The binder covers a stretch of β-sheet and its neighboring loops on a DUF4426 domain-containing protein from Herbaspirillum, along with the helical segments near the target's N-terminus. This surface mixes hydrophobic patches with charged side chains.

Target: MLKKNLALAITVLIPSIFQPSFGEELDLGDIKLETSVYKQTGARDAMNRIYIEKVTVKPSRYLNTRSANKINAQLKQLSASFYAKSRQCNTPPKNIPWGYEFELLEATESGDTLTIVFDATSACSGRHSFKKVKRNFSVQTGALIPED

Starting binder, a 77-residue helical minibinder: MKFSSEEIFFLMVFFFKKLRRESKEALRTGSVEGVERHVRETLEYARENRLEEEERLVRRVGAIVLSELRAEIAAAQ

Modelled complex:
């Protein structure tokens, strides 16, 4: 990435700082999500961190307990898988930036489908990834709906 | 120590992502302490690693964000 790309990224990111509604508690009308945060920072090194938003759905009159449990098992597997990848980062020098961040980007309900999207950003030892992780769930059954 | 362009890019990506999170917390709590700490720690990291351009950028962005947060917090009180 060149200095031009860094300046452009900063210009785009500043306005998003003042958009407070994503990444916390979401109320989709009849379905509620809760988030909690696992974070780990290096003792000396604020730039070396793991930041994982763990998301659960609450049972309600539109999402029975069995279906909520199925969705939550899938969401827990996503968080755990990302955490496991973060543990594979073996960067000896403490001053080299690294990070693993897994953030709720979007959650929407349309018909019987609950769609949850995470932003998975990682950097370790010159390897990096920007990836959106999308999961579609049936609200009626809690089943993961395959992507096309 | 000399960082690659990619390492510098990700340093800044992670700076901005945490800055966003701390700014949201400041709006919720009415206190900019988390933002100030994050900016200060990032400036210190940049200085220790002789990242002069990044230090200037962090200082400038930090000043802008803190000014806007303080105005917003004051308007909400």
């Amino acid at each position: 990435m060149l200095k031009k790309n860094l300046a452009l990224a900063i210009t785009v990111l500043i306005p998003s700082i003042f958009q407070p509604s994503f990444g916390e508690e979401l109320d989709l009308g009849d379905i509620k999500l809760e988030t909690s945060v696992y974070k780990q920072t290096g003792a000396r090194d604020a730039m070396n961190r793991i930041y994982i938003e763990k998301v659960t759905v609450k049972p309600s009159r539109y999402l029975n307990t069995r279906s909520a449990n199925k969705i939550n098992a899938q969401l827990k597997q996503l968080s755990a898988s990302f955490y496991a990848k973060s543990r594979q980062c073996n960067t000896p020098p403490k001053n080299i930036p690294w990070g693993y961040e897994f953030e709720l980007l979007e959650a929407t309900e349309s018909g019987d489908t609950l769609t949850i999207v995470f932003d998975a950003t990682s950097a370790c030892s010159g390897r990096h990834s920007f990836k959106k992780v999308k999961r579609n769930f049936s609200v009626q059954t809690g089943a993961l709906i395959p992507e096309d | 120590m000399k960082f690659s362009s990619e390492e510098i890019f990700f340093l800044m990506v992670f700076f901005f992502k945490k800055l966003r999170r701390e700014s949201k917390e400041a709006l919720r709590t009415g206190s900019v302490e988390g933002v100030e700490r994050h900016v200060r720690e990032t400036l210190e990291y940049a200085r220790e690693n002789r990242l002069e351009e990044e230090e200037r950028l962090v200082r400038r962005v930090g000043a802008i964000v803190l000014s806007e947060l303080r105005a917003e917090i004051a308007a909400a009180q």

All structures and binding effects here are computed, and none has been measured. Each mutant is compared with the parent, meaning the best design so far. Mutated residues belong to the binder, and their contact partners to the target.

## Mutant 1: Glu7Asp

Glu7, in the binder's first helix, rests against Ile96. With Asp there, predicted binding is stronger. Asp7 keeps that contact and adds a hydrogen bond to His128, probably because the shorter side chain positions its carboxylate better. This becomes the parent.

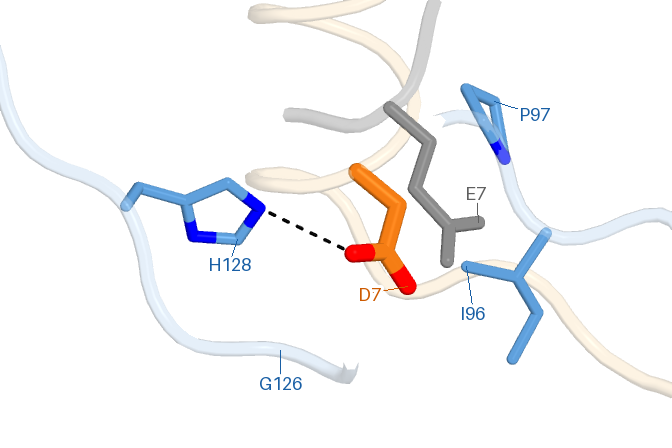
Glu7Asp, with the old side chain in gray, the new in orange, and target residues including Ile96 and His128 in blue. Here and below, any dashes link polar atoms that lie close in one sampled model; only those that persist from model to model count as bonds in the text.

## Mutant 2: Phe9Asp, Lys17Met, Arg28Ile

All three sit in helix 1. Lys17 forms salt bridges with Glu103 and Asp119, while Phe9 and Arg28 have no lasting target contact. The set is predicted to be very harmful, and no reliable bound arrangement emerges. Losing the salt bridges may contribute, but the mutations cannot be separated.

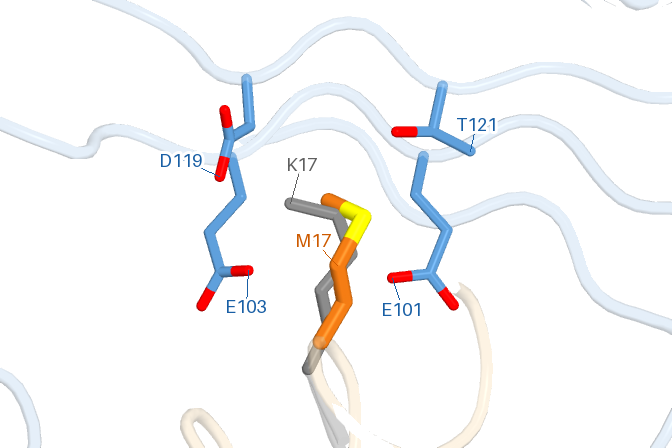
Lys17Met near target Glu101, Glu103, Asp119 and Thr121.

## Mutant 3: Phe14Glu, Ile64Val

Phe14 lies across the sheet at Gly99, Glu101 and Thr121; Ile64, in helix 3, only grazes the target's Ile14. Predicted binding is far weaker, and the binder's placement becomes uncertain. Burying a carboxylate beside Glu101 is a plausible cause, though Val64 is not tested separately.

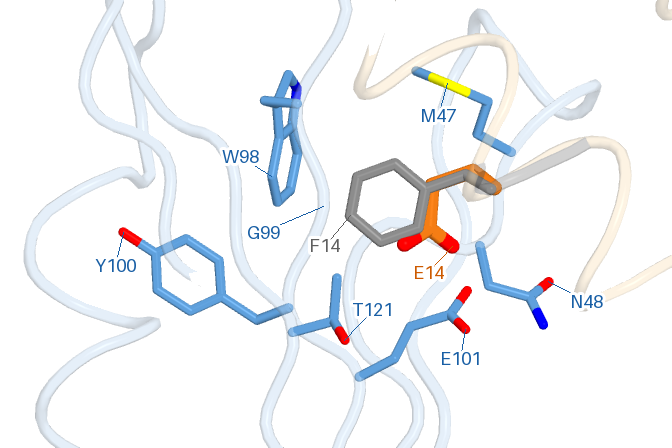
Phe14Glu laid onto the parent's pose, near target Gly99, Glu101 and Thr121.

## Mutant 4: Asn49Glu

The binder's Asn49, in helix 2, touches Asn95. The swap is predicted to be harmless, with no real gain. Glu49 only brushes Arg44 and Asn95, suggesting a tolerant edge position. The parent stays.

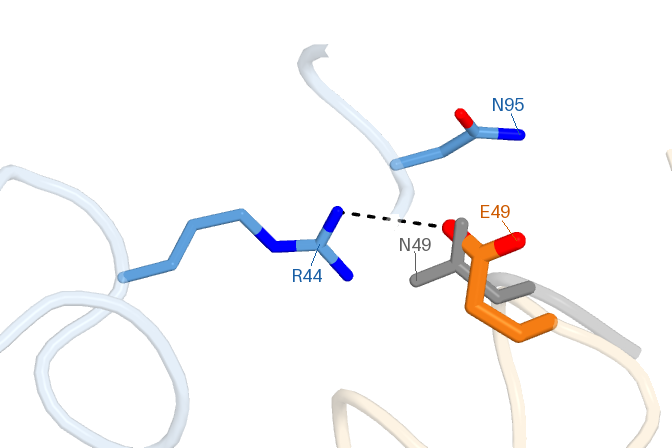
Asn49Glu beside target Arg44 and Asn95.

## Mutant 5: Phe14Met

The Phe14 ring reaches from Met47 across Gly99 and Glu101 to Ala123. Methionine gives stronger predicted binding and is carried forward. It lies against Arg49, Gly99 and Glu101, and its backbone hydrogen-bonds to Arg49. The binder's Phe10 also gains contact with Pro97 and Trp98, so a flexible hydrophobic chain may let the helix settle better.

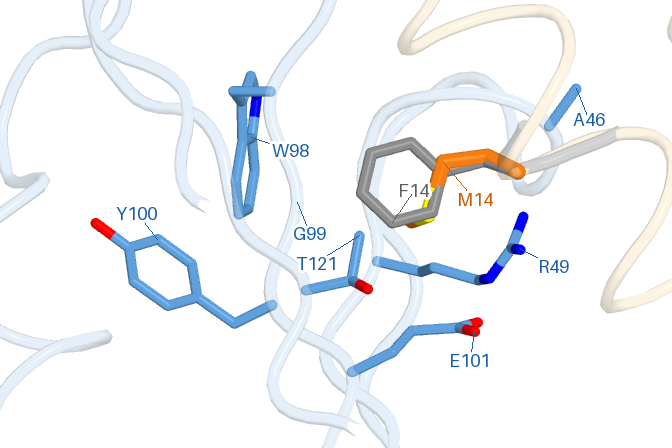
Phe14Met among target Arg49, Gly99 and Glu101.

## Mutant 6: Met1Glu, Met14Ile

The binder's Met1 skims Ile96, and Met14 sits on the sheet at Gly99. Together, these mutations weaken predicted binding. Glu1 has no lasting partner, while Ile14 keeps the backbone bond to Arg49 but loses Gly99 and touches Met47. A β-branched side chain may fit less well, although either mutation could be responsible.

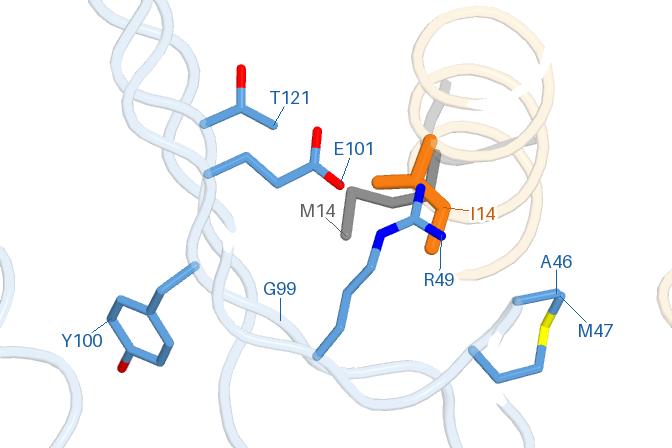
Met14Ile near target Met47, Arg49, Gly99 and Glu101.

## Mutant 7: Asp7Asn, Phe10Ile, Arg21Leu

Asp7 hydrogen-bonds to His128, Phe10 fills a patch lined by Pro97, Trp98, Ala123, His128 and Phe130, and Arg21 pairs with Glu101 and Glu103. Predicted binding is much weaker. Asn7 loses the hydrogen bond, Ile10 reaches only His128, and Leu21 cannot form salt bridges. Any of these losses could matter.

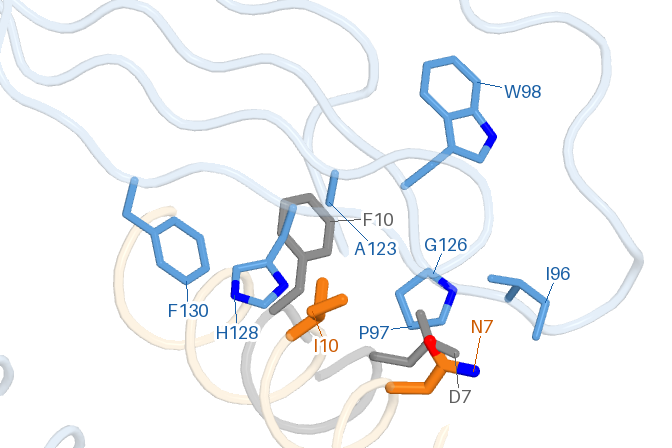
Phe10Ile and Asp7Asn near target Ile96, Pro97, Ala123 and His128.

## Mutant 8: Phe10Tyr, Thr42Glu

Phe10 occupies the patch between Pro97 and Phe130, while Thr42, in helix 2, just reaches Ala46. This pair is predicted to be very harmful. Tyr10 keeps most ring contacts and hydrogen-bonds to the Gly99 backbone, and Glu42 remains peripheral. The binder's Lys24 loses some backbone bonds, but the contacts do not readily explain so large a drop.

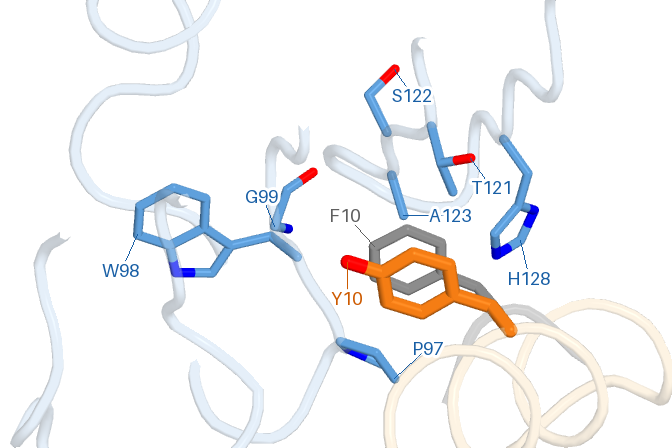
Phe10Tyr among target Pro97, Trp98, Gly99 and His128.

## Mutant 9: Asp7Tyr, Glu72Met

Asp7 touches Pro97 and bonds to His128; Glu72, in helix 3, leans on Phe18. Predicted binding comes out far weaker. Met72 still meets Phe18, whereas Tyr7 trades the His128 bond for one to the Pro97 backbone. The binder's Phe9 and Phe10 also lose contacts, so the bulky ring may displace the helix, though its effect is not isolated.

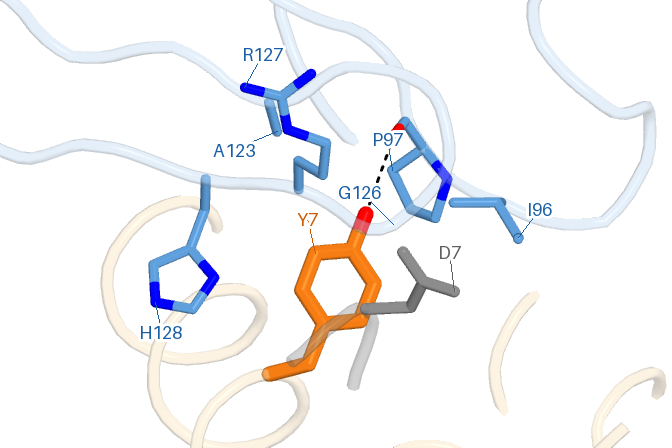
Asp7Tyr near target Pro97, Gly126 and His128.

## Mutant 10: Lys24Arg

Lys24, in helix 1, hydrogen-bonds to the backbone of Ser16, Ile17 and Gln19. Arginine leaves predicted binding about unchanged, and the parent is kept. Arg24 finds no steady partner, which suggests those bonds contribute little here.

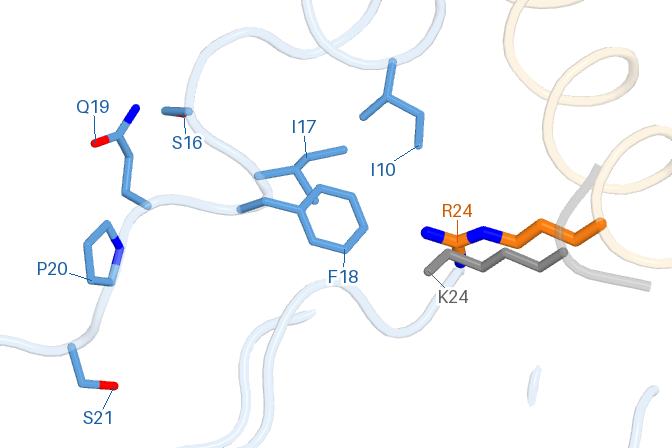
Lys24Arg beside target Ser16, Ile17 and Gln19.

## Mutant 11: Phe10Ala

This mutation removes the ring that contacts Pro97, Trp98, His128 and their neighbors. It is predicted to be very harmful. Ala10 scarcely reaches Ala123 and Phe130, so the likely cost is losing the ring's contacts with nothing to replace them.

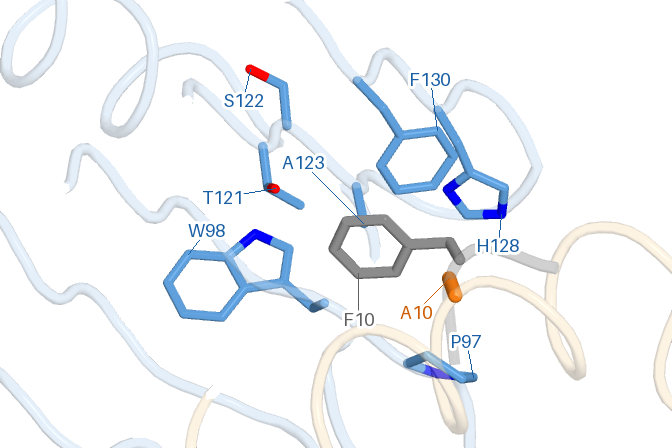
Phe10Ala near target Trp98, Ala123, His128 and Phe130.

## Mutant 12: Phe3Leu, Lys24Arg

Phe3, in the binder's N-terminal loop, touches Asn95 and Pro97, and Lys24 bonds to the backbone around Ile17. Predicted binding is stronger, making this the parent. Leu3 shifts to Ile96, Arg24 bonds to the Ser16 backbone, and the binder's Asn49 gains a hydrogen bond to Asn95. Since Lys24Arg alone was neutral in the same parent, the gain probably comes from Leu3 or the combination.

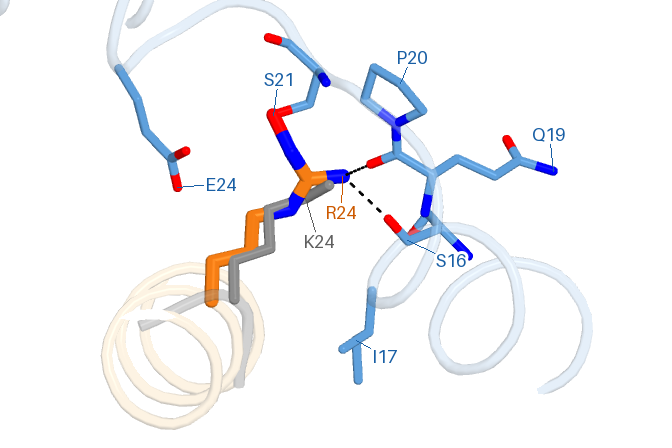
Lys24Arg near target Ser16, Ile17 and Ser21.

## Mutant 13: Asp7Leu

In this parent, Asp7 still hydrogen-bonds to His128. Leucine makes predicted binding much weaker. It touches Ile96 and Gly126 but cannot form that bond, suggesting that hydrophobic contact is a poor substitute for a short carboxylate here.

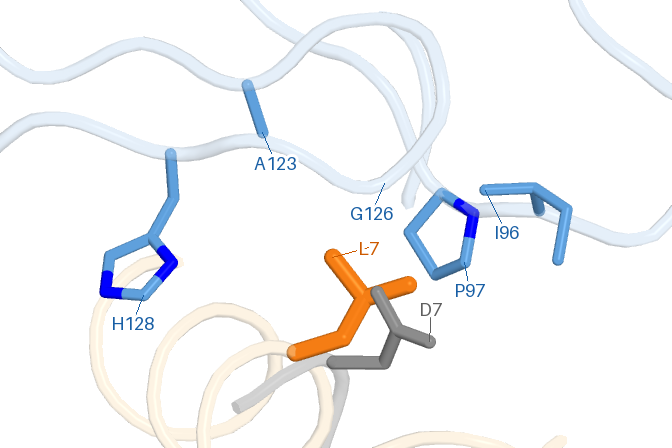
Asp7Leu among target Ile96, Gly126 and His128.

## Mutant 14: Phe10Glu, Lys17Ala, Asn49Glu

Phe10 fills its broad patch, Lys17 pairs with Glu103 and Asp119, and the binder's Asn49 bonds to Asn95. The combination is predicted to be helpful and becomes the parent.

Glu10 lies against Ala123 and Cys124 and hydrogen-bonds to the backbone of Ser125, Gly126 and Arg127. A loop's backbone NH groups can cradle a carboxylate, which may compensate for the missing ring in a way alanine cannot. Ala17 and Glu49 make only slight contact, and the binder's Asp7 gives up its His128 bond to touch Ile96. Glu10 is an appealing explanation, but it is never tested alone.

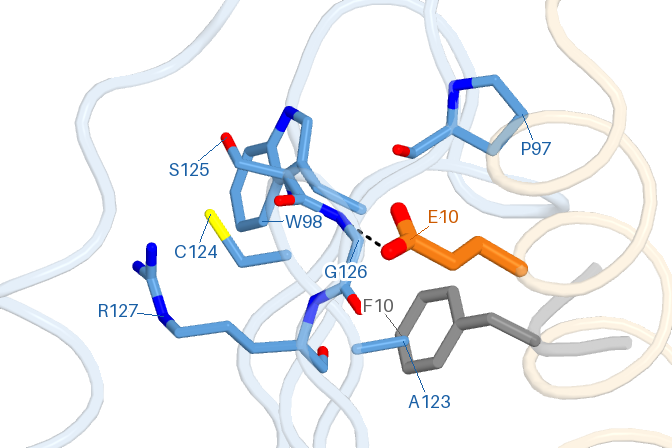
Phe10Glu beside target Ala123, Cys124, Ser125, Gly126 and Arg127.

## Mutant 15: Leu11Trp, Lys18Tyr, Arg28Ser

Along helix 1, Leu11 nestles against Met47 and Pro97, Lys18 pairs with Asp45, and Arg28 hydrogen-bonds to Ser21. Predicted binding is far weaker, with no dependable model of the complex. Crowding by tryptophan and the loss of polar partners are both possible causes.

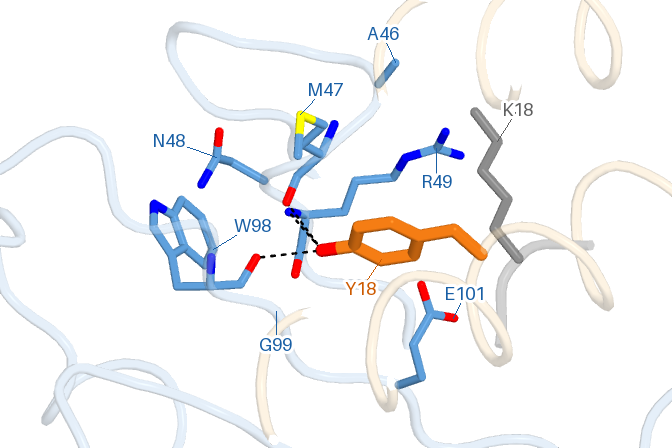
Lys18Tyr near target Met47, Asn48 and Arg49.

## Mutant 16: Arg21Lys

Arg21 lies against Tyr51 and Glu103 and forms a salt bridge with Glu101, close to the target's Arg49. Although it preserves the charge, lysine is predicted to be very harmful, and the binder cannot be placed reliably. Arginine's reach and flat guanidinium group probably matter beyond charge alone.

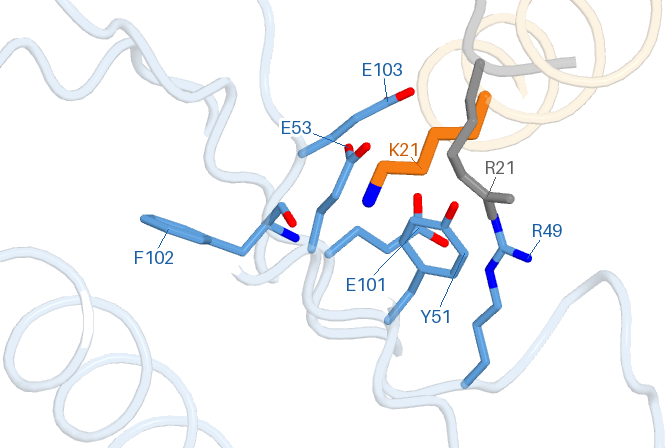
Arg21Lys near target Arg49, Tyr51, Glu101 and Glu103.

## What the target wants

The best design is mutant 14, carrying Phe3Leu, Glu7Asp, Phe10Glu, Phe14Met, Lys17Ala, Lys24Arg and Asn49Glu. Its predicted binding is far stronger than the starting binder's, and its interface is modelled with confidence.

Final binder: MKLSSEDIFELMVMFFAKLRRESREALRTGSVEGVERHVRETLEYAREERLEEEERLVRRVGAIVLSELRAEIAAAQ

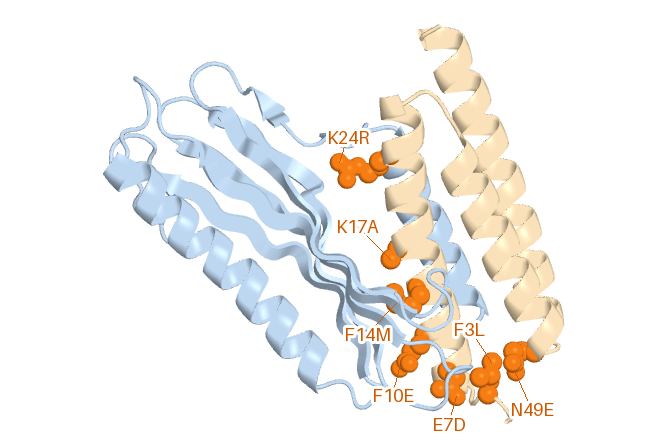
The final complex, with the target in pale blue, the binder in pale orange, and side chains that differ from the start as orange spheres.

The binder's first helix carries most of the interface. The predictions favor a short acidic residue at position 7, flexible hydrophobic methionine at 14 over the target's Gly99, and arginine at 21 against the target's Tyr51 and Glu101. Position 10 appears to need substantial contacts, either from phenylalanine filling the patch or, in the best combination, from glutamate gripping the target's Ser125–Arg127 backbone.

Lys17 is dispensable in that combination, where the binder's Arg20 and Arg24 pair with the target's Glu103, and Arg20 also with Asp119. The binder's Leu11, Lys18 and Tyr45 cover the target's loops around Met47 and Pro97, though none is tested alone.

The clearest things to avoid, according to the predictions, are leucine at 7, alanine at 10 and lysine at 21. Tyrosine or asparagine at 7, tyrosine or isoleucine at 10, and glutamate or isoleucine at 14 are also suspect, but each appears only alongside other mutations.